The binder covers a patch of helices and loops on the peptide methionine sulfoxide reductase MsrA from Corynebacterium diphtheriae, where aromatic side chains lie alongside cysteines and acidic residues.

Target sequence: MGWLFGAPRLVEEKDALKGGPHPVLPNPQPHAVLGTLRGQPGTETIYIGIGCYWGAEKLFWETPGVVYTSVGFAGGITPNPTYRETCTGRTNHTEIVEVVYDPTQVTFDELVVKAMEAHDPTQGYRQGNDTGTQYRSAIYTAGPNAEQQAQRAREIVEHYAPKLAAAGLGRITTEILPLASTPAGEYYMAEDEHQQYLHKNPLGYCPHHSTGVACGIPEA

Starting minibinder, 67 residues: QSEEERELQEIKNIVGEEYGSSAYFEAREIAKENPKEGREEIFRILREDYGPEFRERIEARMRERRQ

The two are predicted to dock like this:
Amino acid sequence: MGWLFGAPRLVEEKDALKGGPHPVLPNPQPHAVLGTLRGQPGTETIYIGIGCYWGAEKLFWETPGVVYTSVGFAGGITPNPTYRETCTGRTNHTEIVEVVYDPTQVTFDELVVKAMEAHDPTQGYRQGNDTGTQYRSAIYTAGPNAEQQAQRAREIVEHYAPKLAAAGLGRITTEILPLASTPAGEYYMAEDEHQQYLHKNPLGYCPHHSTGVACGIPEA
Amino acid sequence: QSEEERELQEIKNIVGEEYGSSAYFEAREIAKENPKEGREEIFRILREDYGPEFRERIEARMRERRQ
Repeated sequence: MGWLFGAPRLVEEKDALKGGPHPVLPNPQPHAVLGTLRGQPGTETIYIGIGCYWGAEKLFWETPGVVYTSVGFAGGITPNPTYRETCTGRTNHTEIVEVVYDPTQVTFDELVVKAMEAHDPTQGYRQGNDTGTQYRSAIYTAGPNAEQQAQRAREIVEHYAPKLAAAGLGRITTEILPLASTPAGEYYMAEDEHQQYLHKNPLGYCPHHSTGVACGIPEA
Repeated sequence: QSEEERELQEIKNIVGEEYGSSAYFEAREIAKENPKEGREEIFRILREDYGPEFRERIEARMRERRQ
């Protein structure tokens, strides 16, 4: 591996793209695989960034207990960004899967562990060949327990860190905080063509970046 | 479903594997805008972004996959 010149950086607010006043996808269609919409009663939501969101979304919609997913952007400054704007590195957003789940079927802890095991969380502003701040590892929490869940995710990550170090990997760089505490405080859905991308394009590109190191779930 | 369609999808996938998801998306958009000349337009346009080795690197990977 060679060093990249001009390493990716978060931009200052004054240099960030302005974005737009309206959602790029204001009226999402029902989930192409699950047939559902957002906001199902009795569900919880976690926002997960593990690199390119096309494969990440599939990982989660195939997980029993997940009832809806979407792909989009969070963690940055620019409101209502397009995919192309995010790819400039001037929005500070990362690519995110919105994961809506039934907590009686799958737990928050299990989803965090699945996320950590599905990528290399030690790569900073990169995931594999995807270089840029938009590919950074992130967990953003939501709802009335968002702060408590963010702390739990940090505990899981701290439990995982020595296992990655033992495998010769670096420090975990995953950004963990409540969504509402991020600069824009919101998740922005991407364009419709990105939703359930690998269902709509089954022979399409699907990067896999797992380290092969098991995380496990530490006791609460 | 045609052999041409499958080869074009293979090119796009290899572009993603070699140059990342943003390059994959660019290749896909080029192919949509150029339905009859997608292969050549991908190589022509993305050479400007990814350098003079772009085509040979992709074609070498295609040859490897066919062995």

On the target, helices contribute Trp54, Tyr83, Cys87, Glu193, His194 and Tyr197, while the loops include Cys52, Asn129, Asp130 and Leu203 to Tyr205. All structures and outcomes here were computed rather than measured, and may be mistaken.

## Design 1: E18N, Y24I

E18N removed a charge from binder helix 1, and Y24I removed a ring from helix 2. The starting design could not be placed reliably on the target, so neither old residue had assignable contacts. Predicted affinity stayed equally poor, and the start remained the running best.

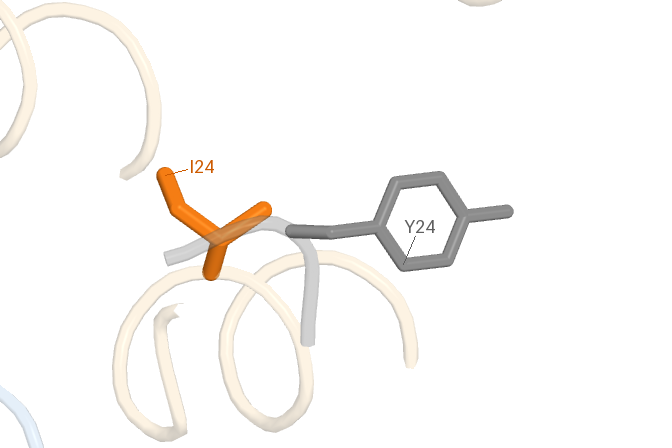
Y24I, with the old side chain gray and the new one orange; target residues, blue in close-ups, are too distant to be drawn here. In every panel, a dashed line is a polar contact in that particular model; the text goes by what most predictions agree on, which may be fewer bonds.

## Design 2: G16L, F25K

G16L added a hydrophobic side chain to helix 1, and F25K exchanged a helix 2 ring for a positive charge. Neither old residue had known partners. The pair made no difference in silico, and the binder's placement remained uncertain.

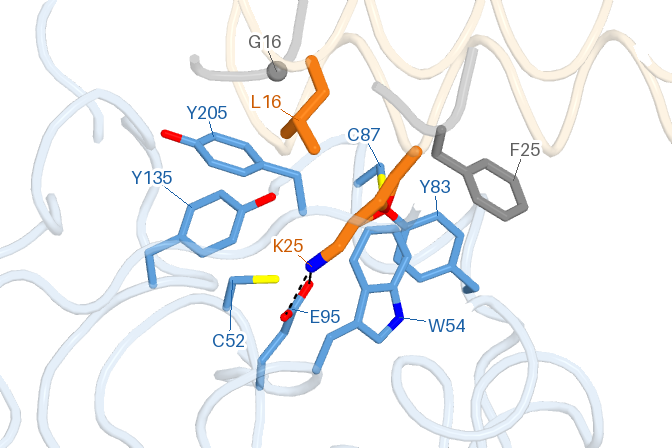
F25K and G16L, with target residues including Trp54, Tyr83 and Tyr205.

## Design 3: Q9Y, N13S

Q9Y and N13S replaced two helix 1 amides, whose contacts were undefined, with a phenol ring and a small alcohol. There was neither a predicted gain nor a loss, and no dependable binding mode appeared.

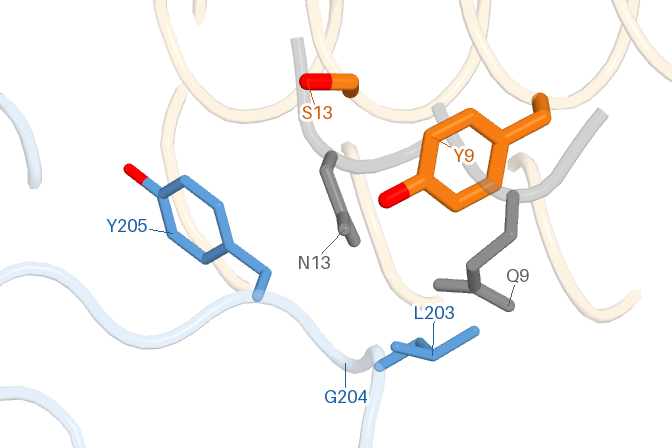
N13S and Q9Y, with target Leu203, Gly204 and Tyr205.

## Design 4: Y24F, F25E

Y24F removed a hydroxyl and F25E introduced an acid, at neighboring helix 2 positions without established contacts. The design fared as poorly in silico as the start and offered no interface to interpret.

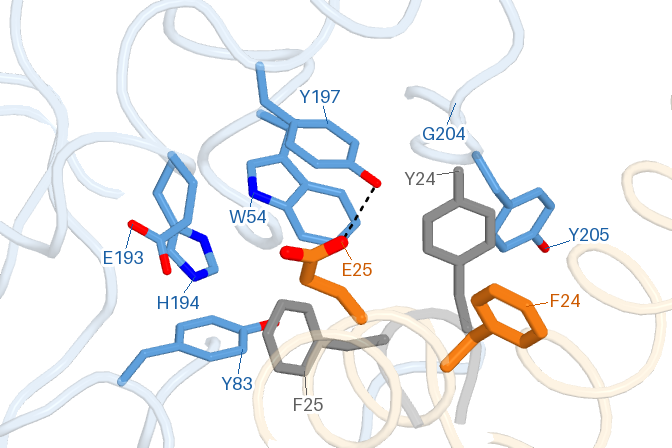
F25E and Y24F, with target residues including Trp54, Glu193 and Tyr197.

## Design 5: G16F, G20H

G16F and G20H put rings in place of glycines in helix 1 and the following loop, again with no known partners. Predicted affinity was unchanged, the pose stayed unresolved, and the start was kept.

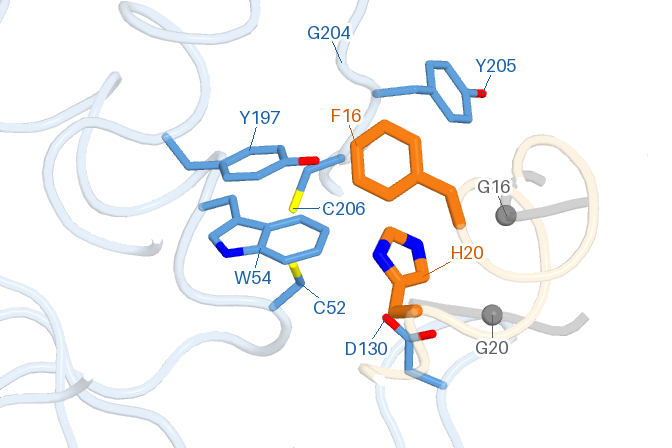
G20H and G16F, with target residues including Trp54, Asp130 and Tyr205.

## Design 6: R28A, R65I

R28A in helix 2 and R65I in helix 4 removed two arginines whose contacts were unknown. Predicted affinity increased greatly, and this became the running best.

The binder now had a defined pose, with helices 1 and 2 against the target. Its Ala28 grazed target Tyr197, while Ile65 made no consistent contact. A long, charged side chain at 28 may have kept helix 2 off the aromatic patch, although neither edit was tested alone.

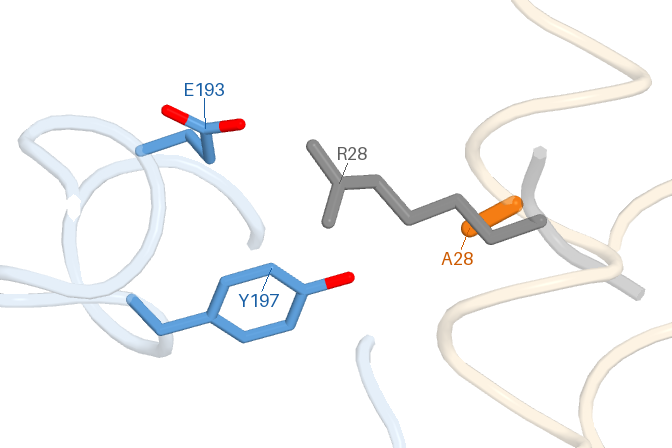
R28A, with target Glu193 and Tyr197.

## Design 7: E17V, S21Y, S22I, F25A

E17V changed a residue whose backbone hydrogen-bonded to target Asn129. S21Y replaced a serine that bonded to target Asp130 and lay against Cys52 and Tyr205, and S22I one that rested on target Cys87. F25A removed a ring nestled among target Trp54, Tyr83, Glu193, His194 and Tyr197.

The result was a large predicted loss, and the edits were dropped. No reliable pose remained. Crowding at 21 and 22 or emptying the aromatic pocket could each explain this.

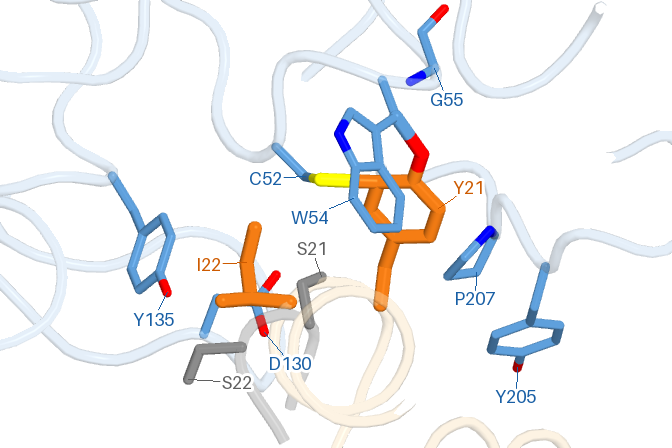
S21Y and S22I, with target residues including Cys52, Asp130 and Tyr205.

## Design 8: Q9I, G16V

Q9I replaced a glutamine that leaned on target Leu203 and hydrogen-bonded to its backbone. G16V replaced a glycine whose backbone bonded to target Tyr205. This design underperformed the running best by a wide margin in silico and was set aside.

Binder Ile9 only brushed Leu203, while Val16 packed against Tyr205. Elsewhere, binder Lys32 gained a hydrogen bond to target Asn201 and binder Glu29 moved away from target Glu193, but Ser21 and Ser22 lost their packing on target Tyr205 and Cys87, respectively. A branched side chain at 16 may have levered the binder out of its close fit, though Q9I could also have contributed.

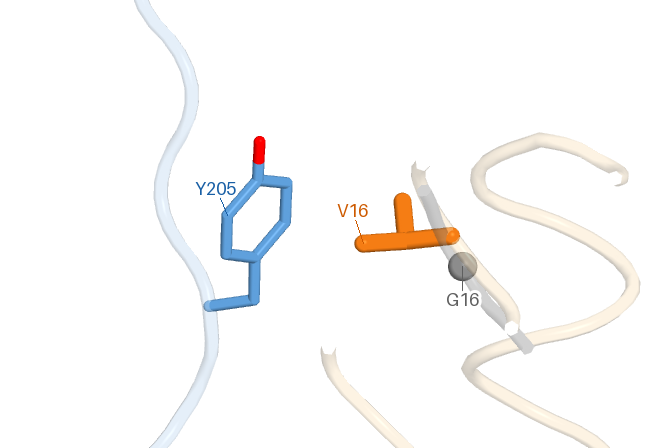
G16V, with target Tyr205.

## Design 9: G20E, S22A

G20E put an acid at a loop glycine that lightly touched target Asn129 and Asp130, and S22A removed the hydroxyl from the serine against target Cys87. The pair was predicted to be very harmful and was not kept. The binder lost its defined placement, perhaps because glutamate repelled Asp130 or the turn needed glycine's flexibility.

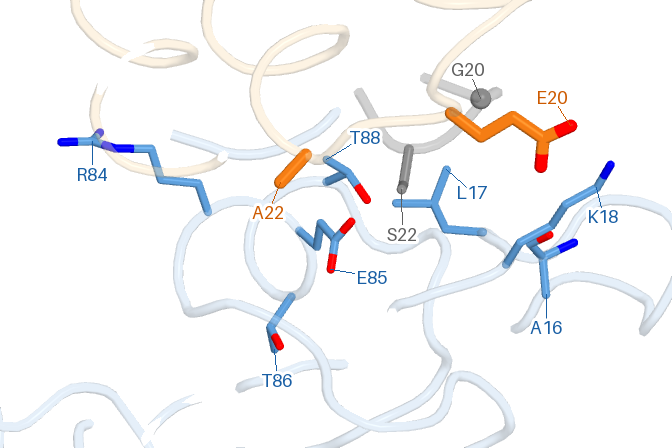
S22A and G20E, with the old binder overlaid on the new pose and target residues including Arg84, Glu85 and Thr86.

## Design 10: E17L, Y24I

E17L altered the residue whose backbone bonded to target Asn129, and Y24I removed a ring lying against target Trp54, Tyr197, Gly204 and Tyr205. Predicted affinity decreased sharply, leaving the running best in place. Without a trustworthy new pose, the contacts could not show why.

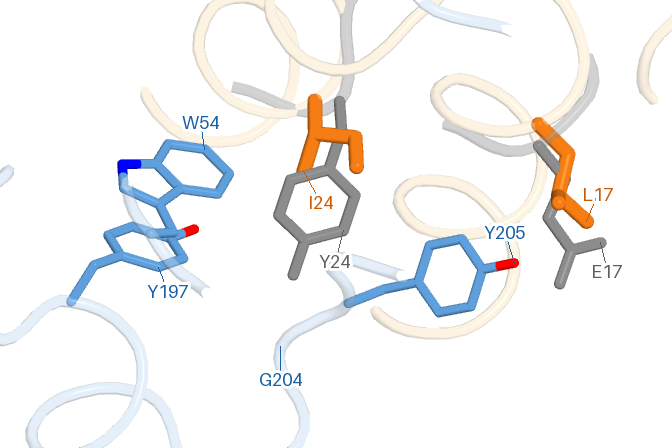
Y24I and E17L, with target Trp54, Tyr197, Gly204 and Tyr205.

## Design 11: Q9E, G16W, G20H, F25S

Q9E and G16W changed the residues bonded to target Leu203 and Tyr205. G20H enlarged the glycine beside target Asn129 and Asp130, and F25S replaced the ring in the aromatic pocket. A large predicted loss followed, and none was retained. The pose became uncertain, plausibly because bulk was added where the backbone approached closely and removed where the target had room.

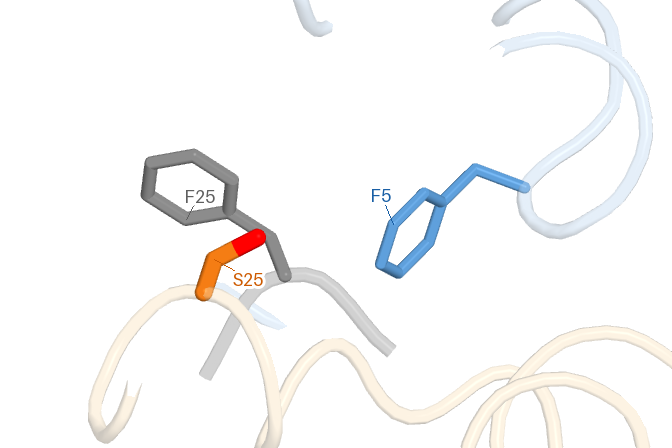
F25S, with the old binder overlaid on the new pose and target Phe5.

## Design 12: V15I, S21T, S22A, Y24N

V15I enlarged a residue with no stable target contact. S21T added a methyl to the serine bonded to target Asp130, S22A trimmed the serine on target Cys87, and Y24N replaced the ring spanning target Trp54, Tyr197, Gly204 and Tyr205. Together they gave a slight predicted gain and were carried into the running best.

Binder Thr21 kept serine's packing and both hydrogen bonds to Asp130, and also reached target Trp54. Ala22 skimmed target Tyr83, Cys87 and Tyr135, Asn24 packed only against target Tyr205, and Ile15 stayed off the interface. The added methyl may have offset the lost ring, but the edits' shares could not be separated. Tolerance of S22A here suggested that G20E was the likelier problem in design 9.

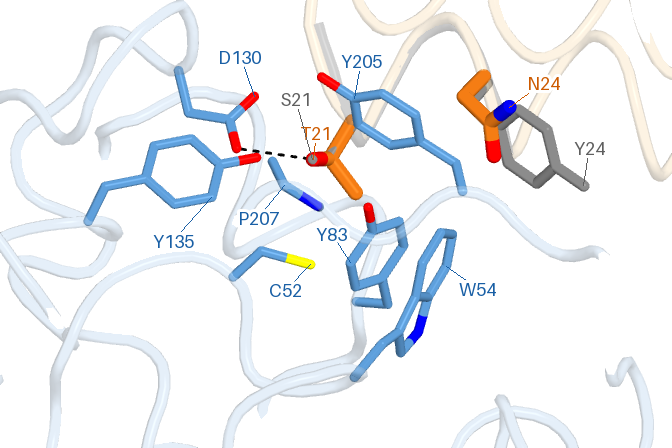
S21T and Y24N, with target residues including Cys52, Trp54, Asp130 and Tyr205.

## Design 13: N13V, F25N

N13V replaced an amide in light contact with target Leu203, Gly204 and Tyr205, while F25N put an amide in place of the pocket-filling ring. In silico, the design underperformed severely and was discarded. It had no dependable pose, possibly because a small polar side chain could not match phenylalanine's packing among aromatic rings. A role for N13V could not be excluded.

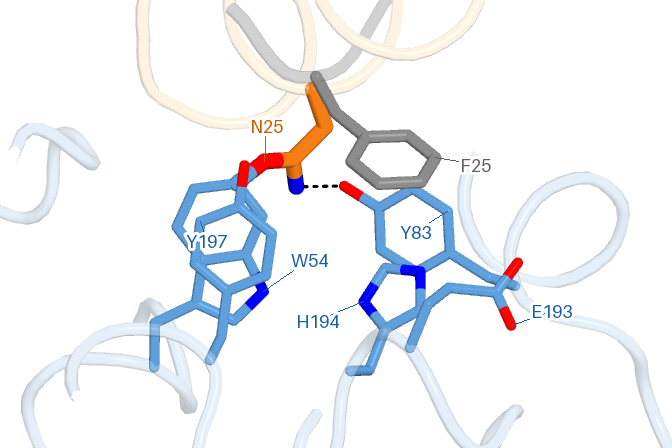
F25N, with target Trp54, Tyr83, Glu193, His194 and Tyr197.

## Design 14: T21S, F25P, E29H, Y50K

T21S shortened the residue touching target Cys52, Trp54, Asp130 and Tyr205, and F25P replaced the pocket ring. E29H removed an acid near target Glu193, and Y50K changed a helix 3 tyrosine resting on target Met1. The combination was predicted to be strongly harmful, so the running best stood. The binder could no longer be placed with confidence. Proline may have both vacated the pocket and distorted helix 2, though its effect was not isolated.

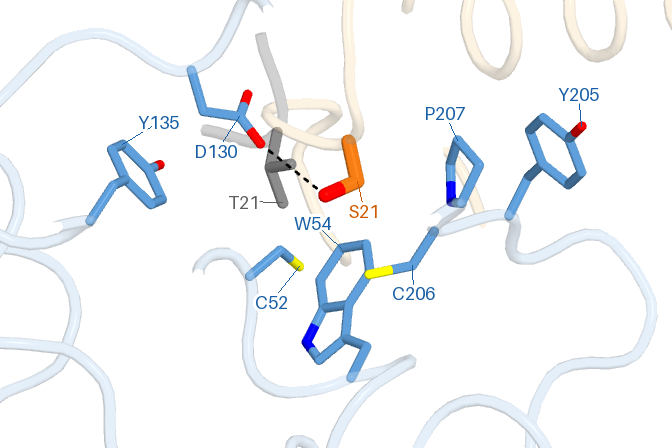
T21S, with target residues including Cys52, Trp54, Asp130 and Tyr205.

## Design 15: K12A, E29Q

K12A shortened a helix 1 lysine with no persistent target contact, and E29Q neutralized the acid near target Glu193. Predicted affinity increased slightly, and both edits were kept.

Binder Ala12 remained off the interface, and Gln29 just reached Glu193. Binder Asn13 gained a hydrogen bond to the target's Leu203 backbone and packing against Tyr205, while Gln9 lost its bond to that backbone. Relief of charge repulsion was a plausible cause, although K12A may also have helped.

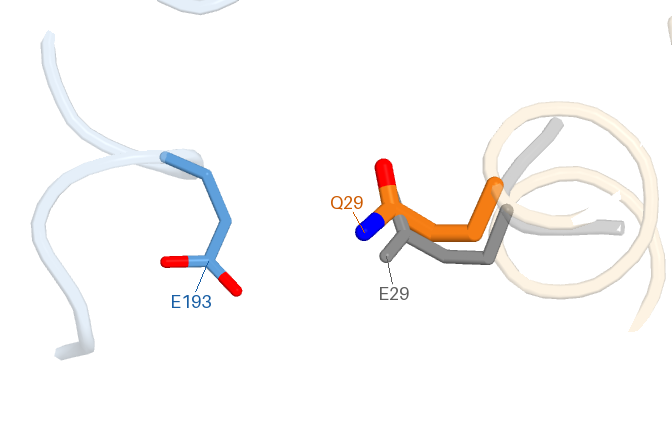
E29Q, with target Glu193.

## What the target wants

Design 15 was the best overall, carrying K12A, V15I, S21T, S22A, Y24N, R28A, E29Q and R65I. It far outperformed the start in silico, with moderate confidence in its modelled interface.

Final sequence: QSEEERELQEIANIIGEEYGTAANFEAAQIAKENPKEGREEIFRILREDYGPEFRERIEARMREIRQ

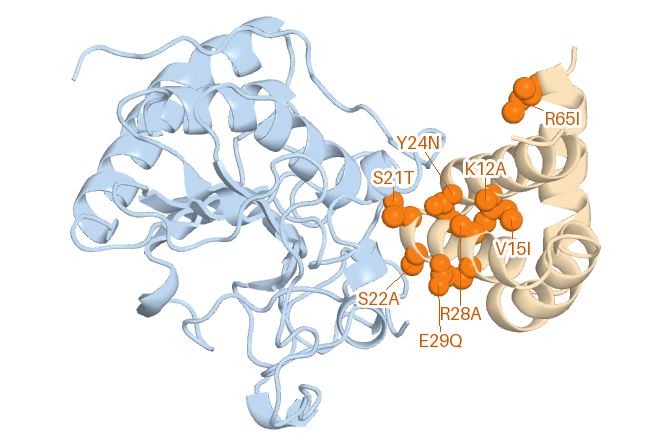
The final complex, with the target pale blue, the binder pale orange and side chains that differ from the start as orange spheres.

The predictions favor a helix 2 that places Phe25 among target Trp54, Tyr83, Glu193, His194 and Tyr197. Every design replacing this ring fared poorly, though always alongside other edits. They also favor a small hydroxyl-bearing residue at binder position 21 to bond with target Asp130, and alanine or serine at 22 against target Cys87. Position 24 accepted tyrosine or asparagine against target Tyr205. Along helix 1, binder Gln9 and Asn13 met the target's Leu203 to Tyr205 loop, while the backbones of Gly16 and Glu17 bonded to target Tyr205 and Asn129.

As far as combined edits allow a conclusion, the predictions favor keeping glycine at binder positions 16 and 20, and avoiding bulk at 21 and 22, a long positive side chain at 28, and an acid at 29 facing target Glu193.